Student: The binder covers a patch of helices and loops where hydrophobic side chains lie among charged ones. The target is a predicted metal-dependent phosphohydrolase of the HD superfamily, from Sphingobacteriaceae: MKHAFLFLLVMATTLANAVADDGARLKATYLEILKPYGADEALLDRCWEEVVEAYTGPRRHYHNLEHLANFERHLHSCKDSLEDFETAYLAMIYHDVVYFTTDGTNEDQSAAFADRHLALLGYPADKVARCHALIMATKTHAGSTDSDTNYFVDADMAILGADPAAYQRYVANIRQEYGASPQFDRGRQRVLQHFLDMDRLFKTDLFFDRFEKQARKNIAAELRSLQAN

The binder is a nanobody, which starts as: EVQLVESGGGLVQPGGSLTLSCAASGSSIDKYVMAWYRQAPGKKRELVAGIYKLGATAYMDSVKGRFTISRDNAKNSVYLQMNSLRAEDTAVYYCAAFKGMRLDGDPDYWGQGTLVTVSS

Tutor: Structures and outcomes alike are computed predictions, with nothing measured. Numbering runs sequentially along each chain, without an antibody scheme.

Student: The first step is in the binder's CDR3 loop: threonine in place of Asp104, glutamine in place of Gly105 and tyrosine in place of Asp106. What happens?

Tutor: It is predicted to weaken binding. Asp104 has a salt bridge to target Arg60 and a backbone hydrogen bond to target Arg59, and threonine keeps neither. Glutamine's new contact with target Pro58 apparently cannot compensate.

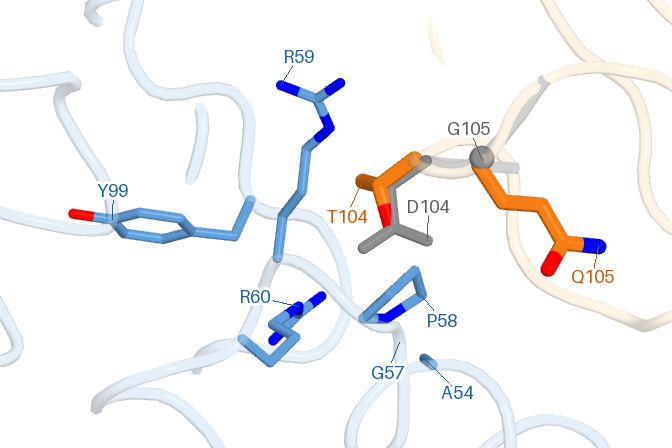
Threonine in place of Asp104 and glutamine in place of Gly105 near target Pro58, Arg59 and Arg60, with old side chains gray, new ones orange and target residues blue. Dashes in these pictures mark polar contacts in a single prediction; a bond that most other predictions lack is treated as absent in the text.

Student: What about asparagine in place of Val33, arginine in place of Lys53 and alanine in place of Phe98?

Tutor: Predicted binding is about the same, so the start remains the running best. Asparagine hydrogen-bonds to target Glu53 and arginine forms a salt bridge with it, but losses elsewhere, including the bridge to target Arg60, may offset this.

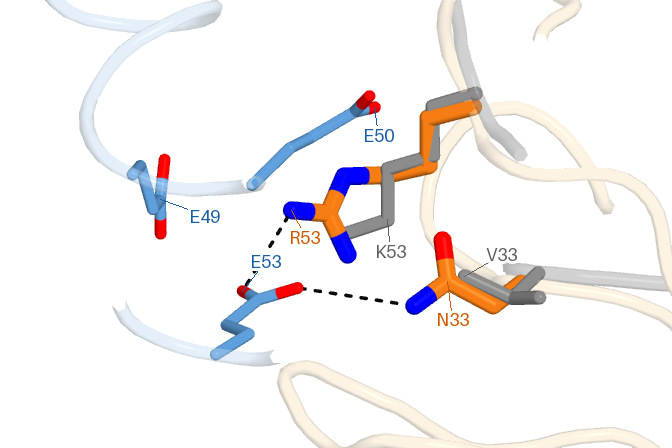
Arginine in place of Lys53 and asparagine in place of Val33, near target Glu50 and Glu53.

Student: And phenylalanine in place of Leu54, aspartate in place of Ala56, lysine in place of Tyr59 and serine in place of Asp104?

Tutor: That is a far poorer predicted binder, with no reliable placement on the target. In the running best, CDR2's Leu54 nestles against target Leu43, Arg46, Cys47 and Glu50, and Ala56 against target Phe113 and Arg116. Bulk or charge may fit badly there.

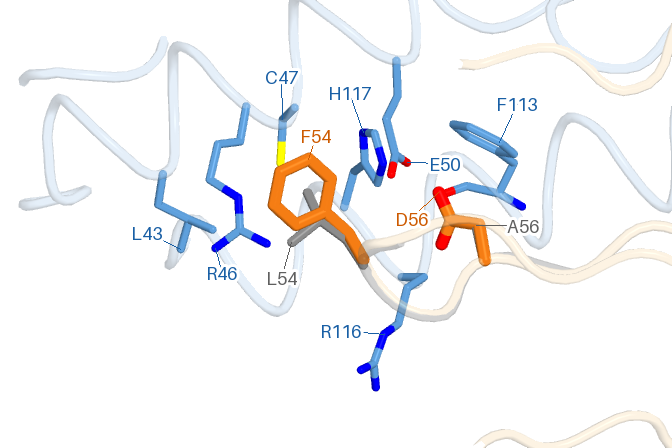
Phenylalanine in place of Leu54 and aspartate in place of Ala56, laid onto the earlier pose near target Cys47, Phe113 and Arg116.

Student: Next comes phenylalanine in place of Leu54, with leucine in place of Gly55 and tyrosine in place of Arg102.

Tutor: This is predicted to weaken binding greatly, again leaving the pose uncertain. Crowding in CDR2 could be responsible, as could removing Arg102's salt bridge to target Glu53.

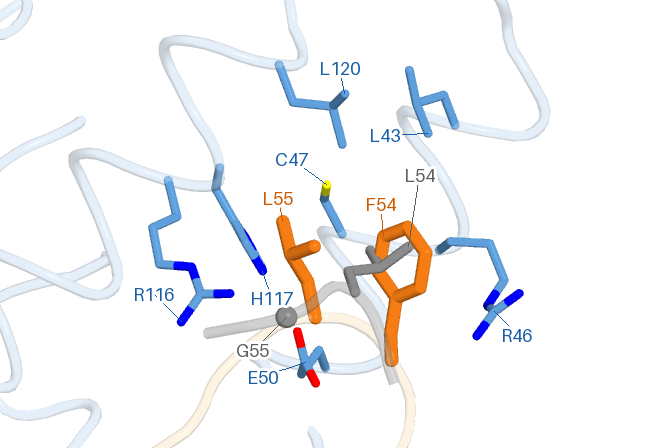
Phenylalanine in place of Leu54 and leucine in place of Gly55, near target Cys47 and Arg116.

Student: How about threonine in place of Ser28, proline in place of Val33, arginine in place of Lys53 and leucine in place of Phe98?

Tutor: Predicted binding hardly moves, and nothing is kept. Arginine preserves lysine's backbone hydrogen bond to target Glu50, while the other positions make no lasting contact before or after.

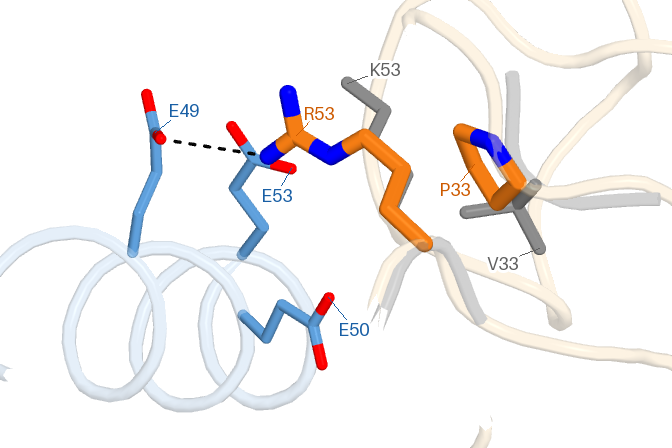
Arginine in place of Lys53 and proline in place of Val33, near target Glu50 and Glu53.

Student: What does tryptophan in place of Tyr52 do?

Tutor: It gives a better predicted binder, the new running best. Tyrosine rests against target Phe113, whereas tryptophan also reaches target Val98 and Glu50. The larger ring system probably covers this partly hydrophobic surface more fully.

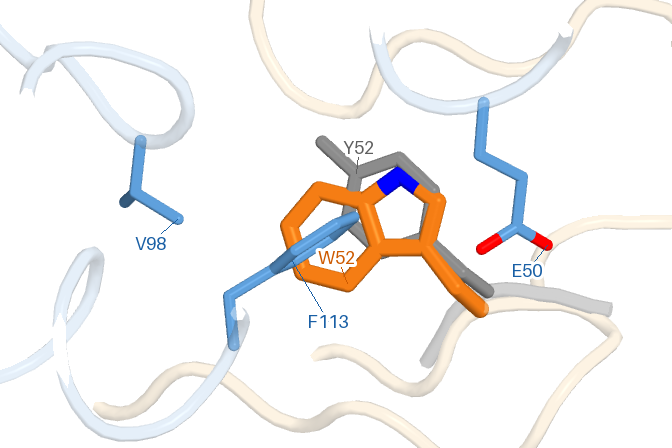
Tryptophan in place of Tyr52, near target Glu50, Val98 and Phe113.

Student: From there, what of methionine in place of Trp52, aspartate in place of Leu54 and phenylalanine in place of Asp104?

Tutor: The result is a much poorer predicted binder, without a dependable pose. Aspartate would put negative charge beside target Glu50, where leucine sits. Repulsion is plausible, but losing the aromatic ring at binder position 52 could also matter.

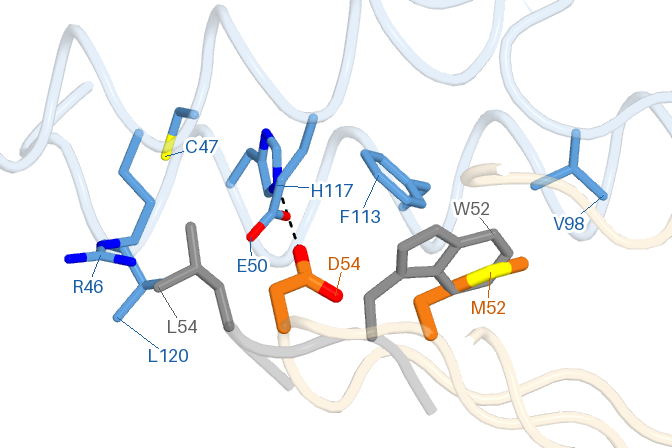
Aspartate in place of Leu54 and methionine in place of Trp52, near target Glu50, Val98 and Phe113.

Student: And valine in place of Ala58, histidine in place of Arg102 and leucine in place of Gly105?

Tutor: Together they are predicted to strengthen binding, and all carry forward. Valine settles against target Phe100 and Gln109, which alanine only grazes. Histidine trades the salt bridge with target Glu53 for a hydrogen bond to its backbone. Leucine meets target Pro58 and Arg59, where glycine has no steady contact. Closer packing may explain the gain, though no change is isolated.

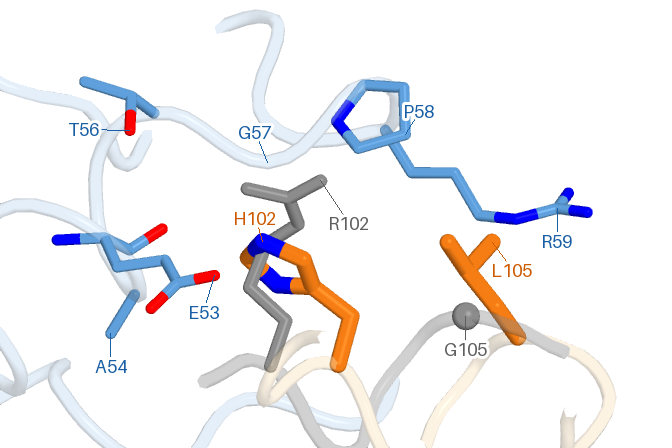
Histidine in place of Arg102 and leucine in place of Gly105, near target Glu53, Pro58 and Arg59.

Student: The next step has glutamate in place of Asp30, phenylalanine in place of Trp52, arginine in place of Lys53 and valine in place of Tyr59.

Tutor: This is a better predicted binder and becomes the running best. Phenylalanine retains target Val98 and Phe113, and arginine adds a salt bridge to target Glu53. Valine loses a backbone hydrogen bond to target Gln109, and binder position 30 stays off the interface. The bridge may help, although it brings no net gain in the second step.

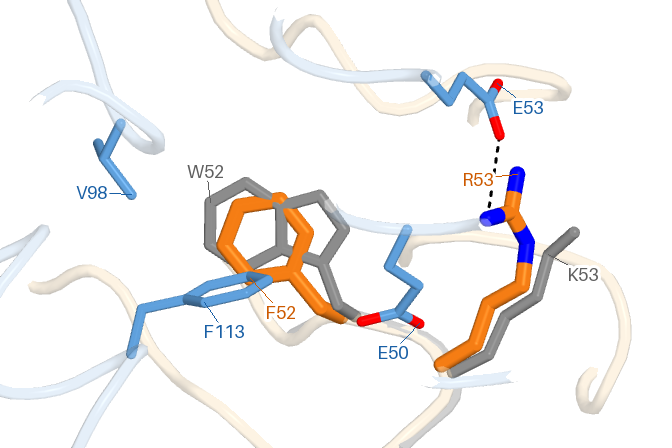
Phenylalanine in place of Trp52 and arginine in place of Lys53, near target Glu53, Val98 and Phe113.

Student: What about glutamine in place of Gly55, leucine in place of Val58, asparagine in place of Met101 and alanine in place of His102?

Tutor: They are predicted to weaken binding sharply. The changed CDR2 positions keep their contacts, so CDR3 is the likelier cause. Met101 lies against target Glu50, Glu53, Ala54 and Phe113, while asparagine merely brushes Glu53. Alanine loses histidine's hydrogen bond and packing.

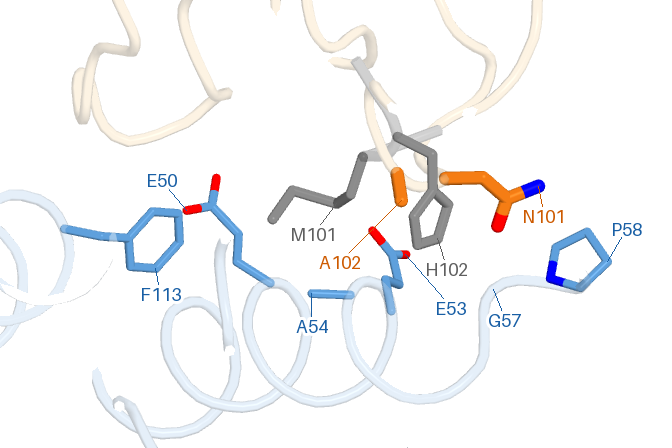
Asparagine in place of Met101 and alanine in place of His102, near target Glu53, Ala54 and Phe113.

Student: And asparagine in place of Leu54, alone?

Tutor: That makes a far poorer predicted binder. Asparagine hydrogen-bonds to target His117 but gives up leucine's contacts with target Arg46, Cys47 and Glu50. The two are similar in size, which suggests that nonpolar packing against this helix matters more than the new polar bond.

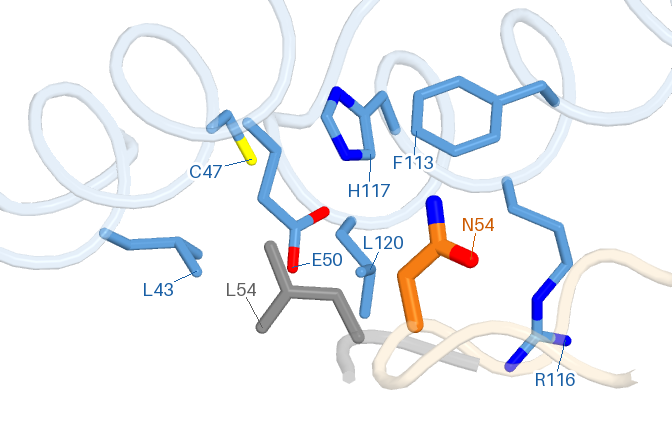
Asparagine in place of Leu54, near target Cys47, Glu50 and His117.

Student: What follows from threonine in place of Leu54, asparagine in place of His102 and arginine in place of Asp104?

Tutor: Binding is predicted to weaken greatly, and no trustworthy pose emerges. Threonine may be too short to fill leucine's space, and arginine may repel target Arg59, Asp104's partner.

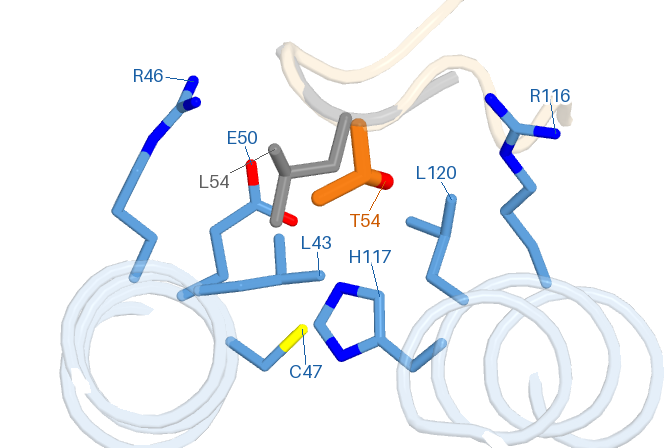
Threonine in place of Leu54, laid onto the earlier pose near target Arg46, Cys47 and Glu50.

Student: How about aspartate in place of Glu30, alanine in place of Val58, tyrosine in place of Val59 and arginine in place of His102?

Tutor: These reversions give a much poorer predicted binder. Tyrosine regains the backbone bond to target Gln109, but alanine loses valine's snug fit against target Val98, Phe100 and Gln109, and arginine makes no bond to target Glu53. Either loss could contribute.

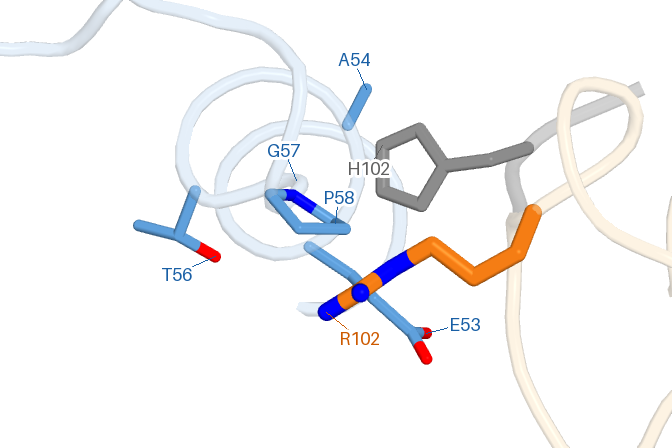
Arginine in place of His102, near target Glu53, Gly57 and Pro58.

Student: And aspartate in place of Leu105?

Tutor: Predicted binding is essentially unchanged, so leucine stays. A salt bridge to target Arg59 replaces packing against target Pro58 and Arg59, seemingly an even trade.

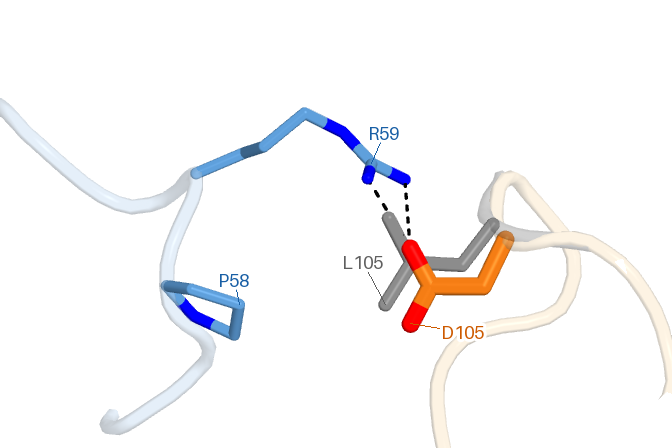
Aspartate in place of Leu105, near target Pro58 and Arg59.

Student: Which design is best overall?

Tutor: The one from the ninth step, a far better predicted binder than the start. It carries Glu30, Phe52, Arg53, Val58, Val59, His102 and Leu105: EVQLVESGGGLVQPGGSLTLSCAASGSSIEKYVMAWYRQAPGKKRELVAGIFRLGATVVMDSVKGRFTISRDNAKNSVYLQMNSLRAEDTAVYYCAAFKGMHLDLDPDYWGQGTLVTVSS

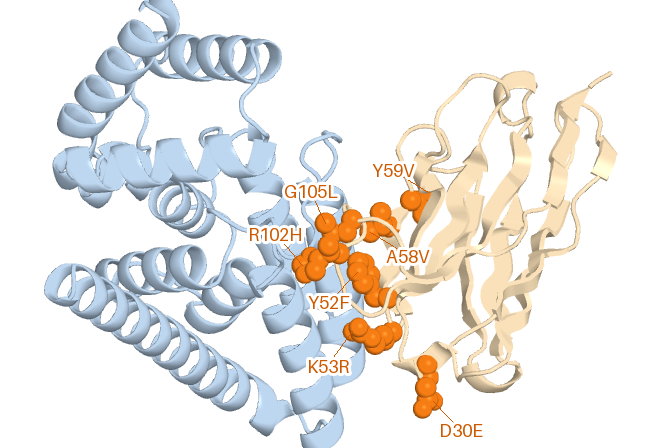
The final complex, target pale blue and binder pale orange, with side chains that differ from the start as orange spheres.

Student: So what does this target want from a binder?

Tutor: The predictions favor well-fitted hydrophobic side chains in CDR2. Single changes give the clearest evidence: leucine at binder position 54, against the helix bearing target Cys47, and an aromatic at 52 that reaches both target Val98 and Phe113, as tryptophan does and phenylalanine also can.

Grouped changes suggest binder Val58 against target Phe100, Met101 between target Glu50 and Phe113, and His102 bonded to the backbone of target Glu53. Binder position 105 accepts leucine or aspartate.

The predictions argue against polar residues at binder position 54 and, less certainly, a bulky ring there, shrinking Val58, Met101 or His102, or replacing Asp104. They show no reliable reward for a new hydrogen bond or salt bridge that costs existing packing.